Substitutions in an antibody Fv modelled against an excisionase family protein

The target was a DNA binding domain-containing protein of the excisionase family, from Pelosinus propionicus DSM 13327.

Target sequence: MPIKSPFLNVKETAEYLNIPLSRAAWAVGGIKFPAIQFGSHWRIHKEKLDEWVKENPAFLAELRAPLRGREQHGD

Starting Fv, numbered sequentially along each chain: VH: QVQLQESGAELVRPGASVKLSCKASGYTFTDDWMNWVKQRPGQGLEWIGNIFPGDGDINYNQKFKDKATLTVDKSSNTAYIQLSSPTSEDSAVYYCTRQSSAFDYWGQGTTLTVSA VL: DIQLTQSPALMSASPGEKVTMTCSASSSVRYMYWYQQKPRSSPKPWIYLTSKLASGVPARFSGSGSGTSYSLTISSMEAEDAATYYCQQRSNYTLTFGGGTKLELK

Predicted starting complex, target first:
């Protein structure tokens, strides 16, 4: 039986927060996001993430904003 | 083994749009940001922007927002940078690089020369 | 944007000397990254996560710092260490490089 981890990887974090994978991959390196790096992998403690969500509604809203590909070119 | 293979050197006239490529292998192309970096002869590194191949999200350095267009082709694991209306200021080596905290990989660089 | 200022822009050192170069950020960053570049070559990842050495980097190199002040140190200069070193940060959805420190063999 695998040991159940209290940590999420980047993909699981994107699913948990309902944000695009690109935004999760970017956010984990940011000073405002509760992630730790273990070797080449990011780990996000679920309980700290829940606290972060409560404390950072505006930043979470930014992570959920529409993708900027086309808009970055002209608008 | 992660590899980023960039296209060959380009010589263009001012104003002639140019598109440089970066082919990725050895990792899942859609899982990491691809970055582009400019280096003029004898000068430092300038970040141009990045693109996430998996969903197309893009960030640009504001300096390059009206100069560079980043795209990807997921079927060929290739990232592109298109430079509009090139001038002599755009003559530089252009690198693609994958951003990871443990293992950053760089292409070999593409030299772009814009001449009259 | 977080601006990175590297000091000094140019320095030289004799074999065996201790070398320290700095990177100052205009606001706090979580981690600093360092790259080594030699002429006609792509930059190489050198130091990750402020203090972790990339694969193949000699143990004489070290990185340290926090907040807005970071440094790269060579405990004993060797000829092969002559290169340009760039610091880099990734915060607020942008990446920024410092202007570089060129280290020459004296």
């Amino acid at each position: 039986m695998p040991i159940k981890s209290p940590f999420l990887n980047v993909k699981e974090t994107a699913e948990y927060l309902n944000i695009p994978l690109s935004r999760a991959a970017w956010a984990v390196g940011g000073i405002k996001f509760p992630a730790i790096q273990f070797g080449s992998h990011w780990r996000i403690h679920k309980e700290k993430l829940d606290e972060w969500v409560k404390e950072n509604p505006a930043f979470l809203a930014e992570l959920r904003a529409p993708l900027r590909g086309r808009e970055q070119h002209g608008d | 083994q992660v590899q980023l293979q960039e296209s060959g050197a380009e010589l263009v006239r001012p104003g002639a749009s140019v598109k440089l490529s970066c082919k990725a292998s050895g990792y899942t192309f859609t899982d990491d940001w691809m970055n582009w970096v400019k280096q003029r002869p004898g000068q430092g590194l300038e970040w141009i922007g990045n693109i996430f191949p998996g969903d197309g999200d893009i960030n640009y350095n504001q300096k390059f927002k009206d100069k560079a267009t980043l795209t990807v082709d997921k079927s060929s694991n290739t990232a592109y940078i298109q430079l509009s209306s090139p001038t002599s200021e755009d003559s530089a080596v252009y690198y693609c690089t994958r951003q990871s905290s443990a293992f950053d990989y760089w292409g070999q660089g593409t030299t772009l020369t814009v001449s009259a | 944007d977080i601006q990175l200022t590297q000091s000094p822009a140019l320095m030289s050192a004799s074999p065996g000397e201790k070398v320290t170069m700095t990177c100052s950020a205009s606001s706090s960053v979580r981690y600093m990254y360092w790259y080594q570049q030699k002429p006609r070559s792509s930059p190489k990842p050198w130091i990750y996560l402020t203090s972790k050495l990339a694969s193949g980097v000699p143990a004489r190199f070290s990185g340290s710092g926090s907040g807005t002040s970071y440094s790269l140190t060579i405990s004993s200069m060797e000829a092969e260490d002559a290169a340009t070193y760039y610091c880099q940060q990734r915060s607020n959805y942008t990446l920024t490089f410092g202007g570089g420190t060129k280290l020459e063999l004296k």

Every structure and effect described here was computed rather than measured, with each effect resting on an assessment of the predicted interface.

Step 1. Heavy G56R replaced a CDR-H2 glycine that only grazed target Gly69. Modelling this substitution suggested essentially unchanged binding, and the parent sequence was kept. The pose shifted, and heavy Arg56 lay against target His73, hydrogen bonding to it through its own backbone. A contact so near the target's presumably mobile C-terminus may have been worth little.

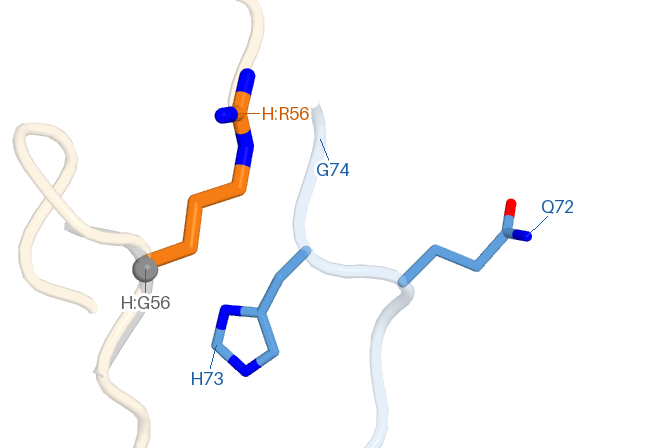
Heavy G56R near target Gln72, His73 and Gly74, with the old side chain gray, the new one orange and target residues blue, as in all close-ups. Throughout, dashed lines are the polar contacts of just the one model drawn; only those that persist from model to model count as bonds in the text.

Step 2. Light N92S shortened a CDR-L3 asparagine in marginal contact with target Trp26. Carrying it, the binder was predicted to attach about as firmly as before, so it was not adopted. The backbone of light Ser92 formed a hydrogen bond to Trp26, which brought no evident advantage in this setting.

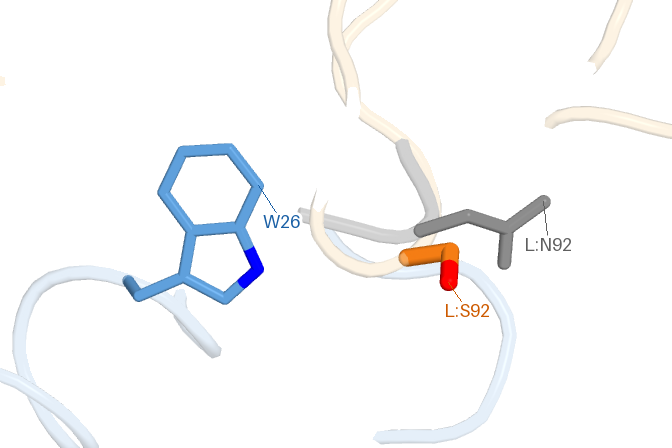
Light N92S beside target Trp26.

Step 3. Heavy F52L + light Y33D + light L49F + light Y93W altered four loops together. Heavy Phe52 had rested on target Leu21 and Ser22, and light Tyr93 on target Trp26 and Phe59. Light Leu49 had pressed against target Gln37, which light Tyr33 only brushed. The model suggested that the combination left affinity far lower, and it was discarded. No reliable pose emerged. Removing two aromatic rings while enlarging two other side chains plausibly spoiled the fit, but no single substitution could be blamed.

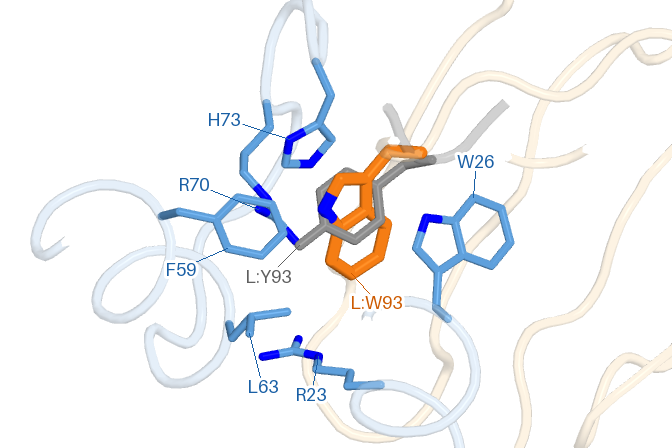
Light Y93W among target Arg23, Trp26, Phe59, Leu63, Arg70 and His73.

Step 4. Light R30V removed a CDR-L1 arginine that lay against target Ile31 and hydrogen bonded to the backbones of target Gly30, Phe33 and Ala35. Our model estimated that the substitution boosted binding, and it entered the parent sequence. In a shifted pose, light Val30 packed against target Ile31 and Lys32. Light Tyr33 gained a hydrogen bond to the backbone of target Gly29, and light Arg90 settled against the same glycine. A compact hydrophobic side chain probably suited the isoleucine and the aliphatic stem of the lysine, while letting its neighbours engage the loop.

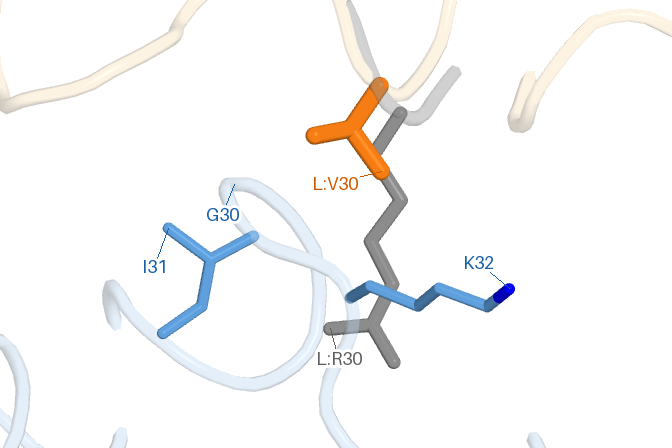
Light R30V at target Gly30, Ile31 and Lys32, with the old binder laid onto the new pose.

Step 5. Heavy I58Q exchanged a CDR-H2 isoleucine at the fringe of target Arg68 and Gly69. Introduced into the binder, it gave a predicted affinity that was roughly conserved, and the parent sequence stood. Heavy Gln58 lay against Gly69 and formed a backbone-to-backbone hydrogen bond with Arg68. That bond did not use the glutamine amide, which suggested that the main chain mattered more here than side-chain polarity.

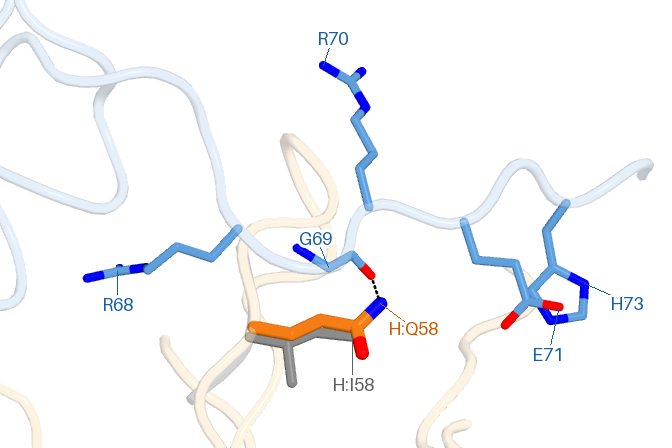
Heavy I58Q alongside target Arg68, Gly69, Arg70, Glu71 and His73.

Step 6. Heavy G56R was tried in the parent sequence carrying light Val30, where heavy Gly56 had no persistent contact with the target. The substitution was predicted to leave the interaction much as it was, and was set aside. The arginine only skimmed target Gly69, apparently finding no partner for its charge.

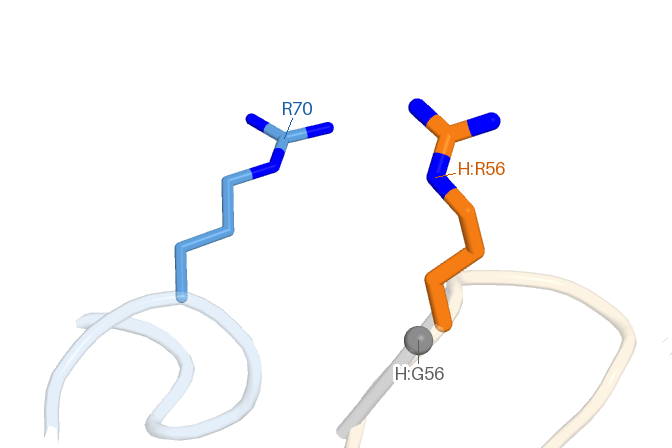
Heavy G56R with target Arg70.

Step 7. Heavy F52S removed the CDR-H2 ring that covered target Leu21, Ser22 and Ala25. Evaluating it suggested far poorer binding, and the phenylalanine was retained. The complex could no longer be placed with confidence. A small polar serine presumably could not bury this largely nonpolar patch of helix. Leucine here had also accompanied a loss of the pose in step 3, although three other substitutions clouded that comparison.

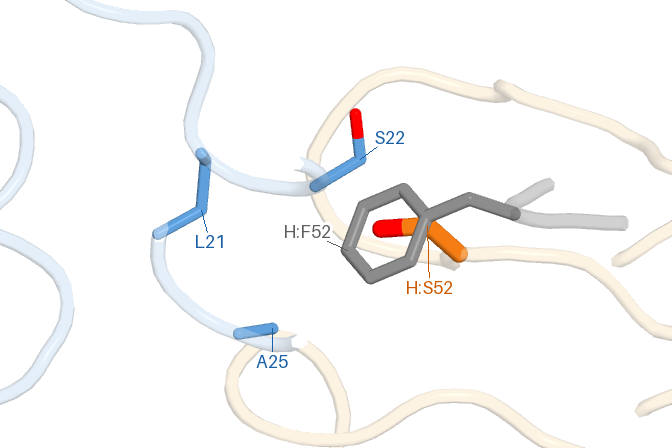
Heavy F52S facing target Leu21, Ser22 and Ala25.

Step 8. Heavy I58P put proline in place of the isoleucine that loosely bordered target Arg68 and Gly69. With it, the binder was expected to attach much less firmly, and it was rejected. Heavy Pro58 made no lasting contact, and the pose moved. Heavy Asp55 and Asp57 each lost a hydrogen bond to target Ser22, and Asp57 its packing there too, although light Tyr31 gained contacts with target Gly30, Ile31 and Lys32. Unlike isoleucine and glutamine, proline lacks a backbone NH and restricts the main chain, so it may have distorted the segment presenting both aspartates.

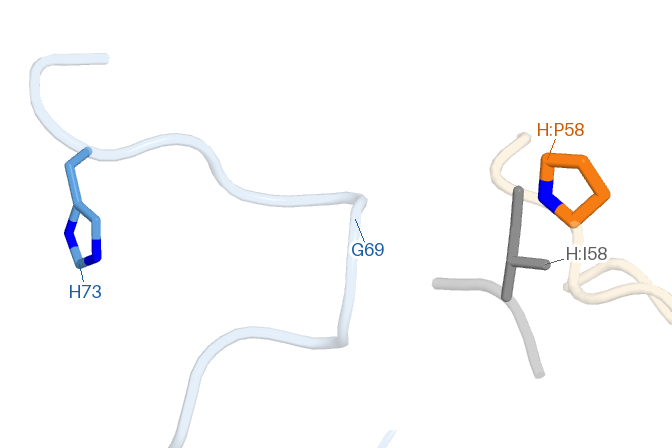
Heavy I58P near target Gly69 and His73.

Step 9. Light N92S was revisited with light Val30 in place, the asparagine now making glancing contact with target Trp26 and Phe59. The model suggested that it left affinity higher than before, and it joined the parent sequence. Light Ser92 itself scarcely met Trp26, but light Arg90 and Ser91 gained hydrogen bonds to the backbones of target Ala25 and Gly30, respectively. The smaller residue perhaps let CDR-L3 seat more closely. Since it had been neutral in step 2, its benefit appeared to depend on light R30V.

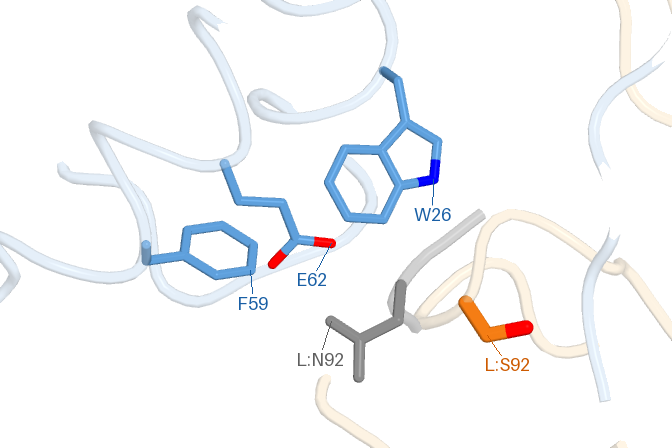
Light N92S with target Trp26, Phe59 and Glu62.

Step 10. Heavy G56R was introduced into the updated parent sequence, whose glycine lay just within reach of target Gly69. Our model estimated that it did not appreciably change binding, and it was not carried forward. The arginine held no stable contact, though the backbone of light Ser92 gained a hydrogen bond to target Trp26. Similar results in three backgrounds implied that the position had room for arginine but little use for it.

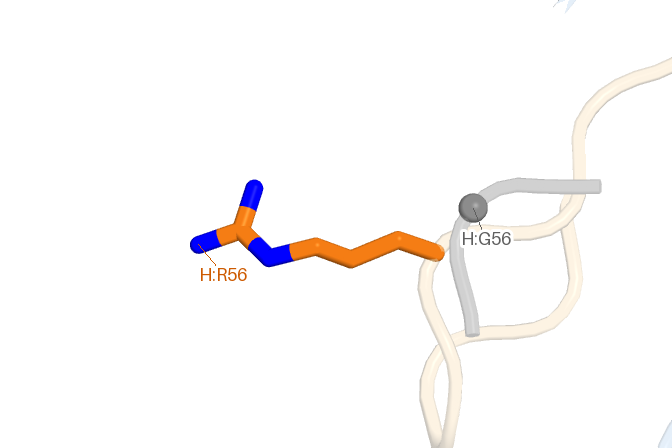
Heavy G56R, with no target residue close enough to be drawn.

Step 11. Heavy S100A removed the hydroxyl of a CDR-H3 serine that lightly touched target Trp42. The resulting binder had a computed affinity that was about the same, and the serine stayed. Heavy Ala100 had no regular contact with the target, so the hydroxyl had probably contributed little.

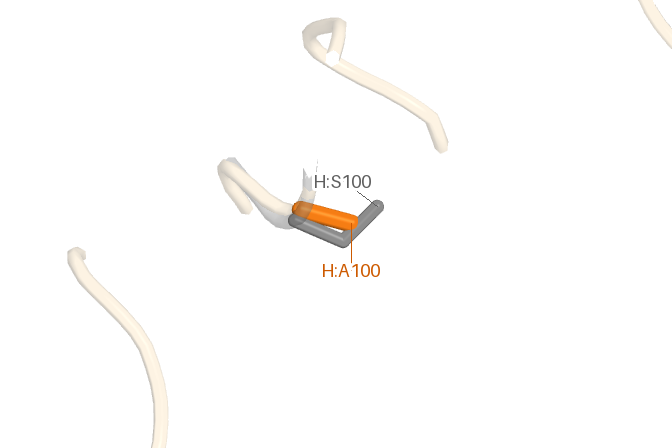
Heavy S100A, with no target residue near enough to be shown.

Step 12. Heavy D55N + heavy D57E + heavy I58Q + light Y48N changed three CDR-H2 residues and one framework residue. Both aspartates had hydrogen bonded to target Ser22 and lain against target Leu67, and heavy Asp57 had also formed a salt bridge with target Arg23. Heavy Ile58 had rested on target Gly69, and light Tyr48 on target Gln37. Together, the substitutions were predicted to strengthen the interaction, and all four passed into the parent sequence. Heavy Asn55 kept Leu67 and the side-chain bond to Ser22, but not the bond to its backbone. Heavy Glu57 preserved the aspartate's contacts, added packing against Arg23 and target Arg68, and hydrogen bonded to the Arg68 backbone. Heavy Gln58 paired backbone to backbone with Arg68, while light Asn48 fell out of steady contact. In the heavy framework, Tyr60 packed against target Arg70, and the backbones of Lys65 and Ala68 hydrogen bonded to it. Glutamate's longer reach may have helped secure the target's tail, but the credit belonged to the set, and I58Q alone had been neutral in step 5.

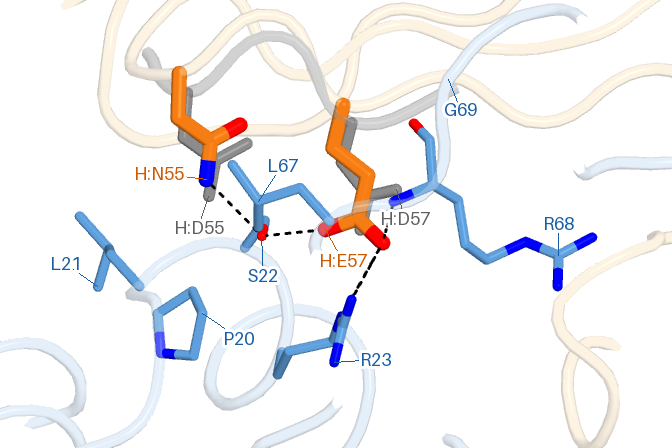
Heavy D57E + heavy D55N with target Pro20, Leu21, Ser22, Arg23, Leu67, Arg68 and Gly69.

Step 13. Light S91W replaced the CDR-L3 serine that hydrogen bonded to the backbone of target Gly30. Modelling it suggested much poorer binding, and the parent sequence was kept. The indole packed against target Ile31 and Phe59, but the Gly30 bond disappeared. Heavy Glu57 also lost its packing on target Ser22, and heavy Tyr60 and Lys65 let go of target Arg70. The bulky ring probably both forfeited a useful hydroxyl and disturbed the seating of the heavy chain.

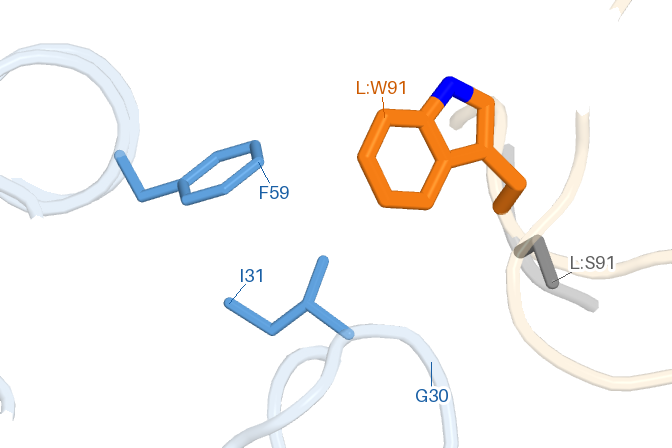
Light S91W among target Gly30, Ile31 and Phe59.

Step 14. Heavy N55L replaced the asparagine that hydrogen bonded to target Ser22 and rested on target Leu67. Carrying it, the binder was predicted to attach with about equal firmness, and it was not adopted. Heavy Leu55 packed against target Pro20 and Ser22, and heavy Asp31 reached target Leu21. Meanwhile heavy Glu57 lost packing on Ser22 and target Arg23, and heavy Lys65 its bond to target Arg70. The new nonpolar contacts seemed to offset the losses.

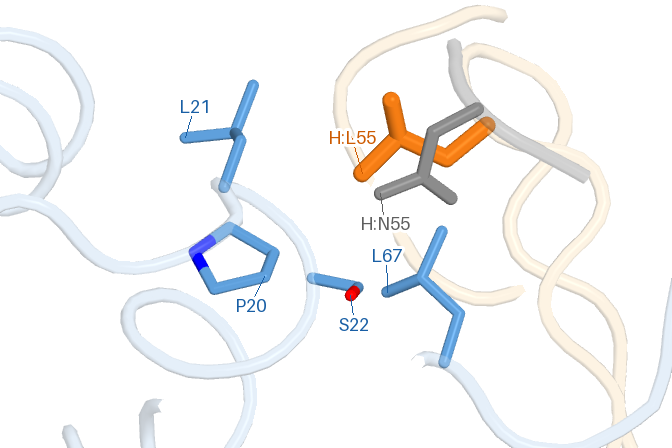
Heavy N55L beside target Pro20, Leu21, Ser22 and Leu67.

Step 15. Light Y33F deleted the CDR-L1 hydroxyl that hydrogen bonded to the backbone of target Gly29. The model suggested that this left affinity lower than before, so the tyrosine remained. Light Phe33 only grazed Gly29, and light Ser91 lost its bond to target Gly30. With the ring preserved, the loss pointed to the hydroxyl, which likely helped hold this glycine-rich loop in position.

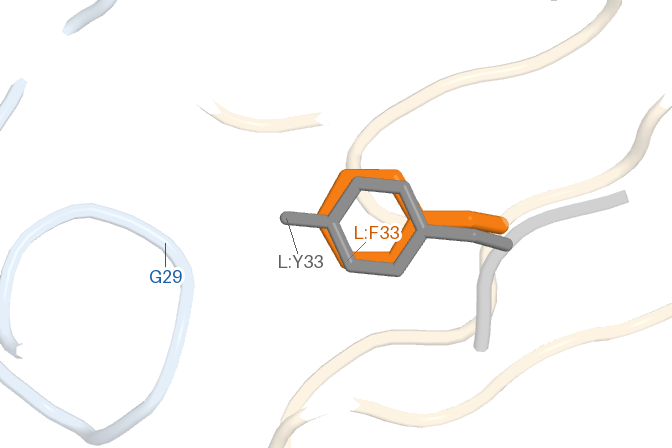
Light Y33F next to target Gly29.

Step 16. Light S91G removed the side chain that bonded to the backbone of target Gly30. Our model estimated that it diminished binding, and the serine was retained. Light Gly91 made only faint contact with target Trp26, Gly30 and Ile31, and heavy Glu57 lost its bond to the backbone of target Arg68. Since both glycine and tryptophan fared worse than serine, the site appeared to need a small hydrogen-bonding group.

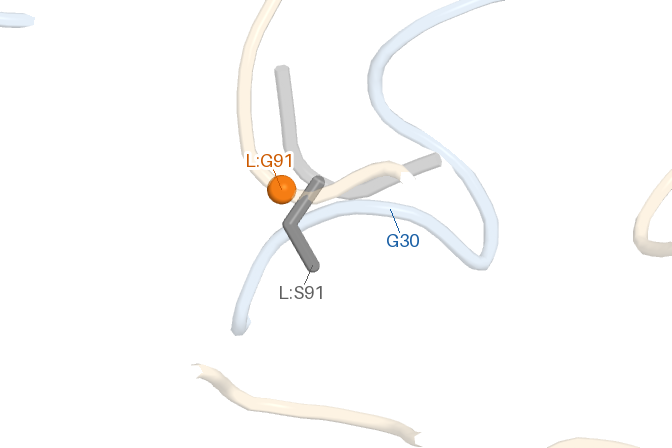
Light S91G next to target Gly30.

The best design was the parent sequence established in step 12, carrying heavy D55N + D57E + I58Q and light R30V + Y48N + N92S. It was predicted to bind far better than the starting Fv, through a confidently modelled interface.

Final sequence: VH: QVQLQESGAELVRPGASVKLSCKASGYTFTDDWMNWVKQRPGQGLEWIGNIFPGNGEQNYNQKFKDKATLTVDKSSNTAYIQLSSPTSEDSAVYYCTRQSSAFDYWGQGTTLTVSA VL: DIQLTQSPALMSASPGEKVTMTCSASSSVVYMYWYQQKPRSSPKPWINLTSKLASGVPARFSGSGSGTSYSLTISSMEAEDAATYYCQQRSSYTLTFGGGTKLELK

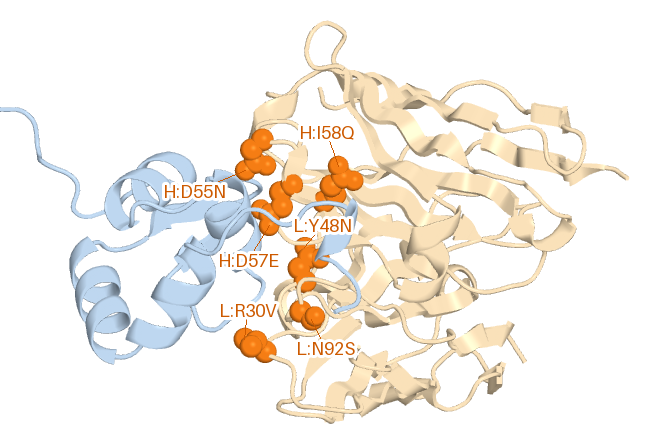
The final complex, with the target pale blue, the binder pale orange and the side chains that differ from the start as orange spheres.

The predictions favored a binder that held three parts of this target. On the helix from Leu21 to Trp26, they favored aromatic cover, above all from heavy Phe52, accompanied by heavy Trp33 and light Tyr93, whose separate contributions were not tested. An acidic residue at heavy 57, glutamate in the best design, linked target Ser22 and Arg23. Heavy 55 accepted either asparagine or leucine.

At the target loop from Gly29 to Lys32, they favored hydroxyls directed at the exposed backbone, from light Tyr33 and Ser91, with light Arg90 alongside. A compact hydrophobic valine suited light 30, and once it was present, serine was preferred to asparagine at light 92. Along the target tail from Leu67 to Arg70, the best design used CDR-H2 and the adjacent framework, with heavy 58 supplying a backbone bond.

The predictions argued against serine at heavy 52, proline at heavy 58, loss of the hydroxyl at light 33, and either bulk or no side chain at light 91. Arginine at heavy 56 and alanine at heavy 100 were tolerated but offered no computed gain.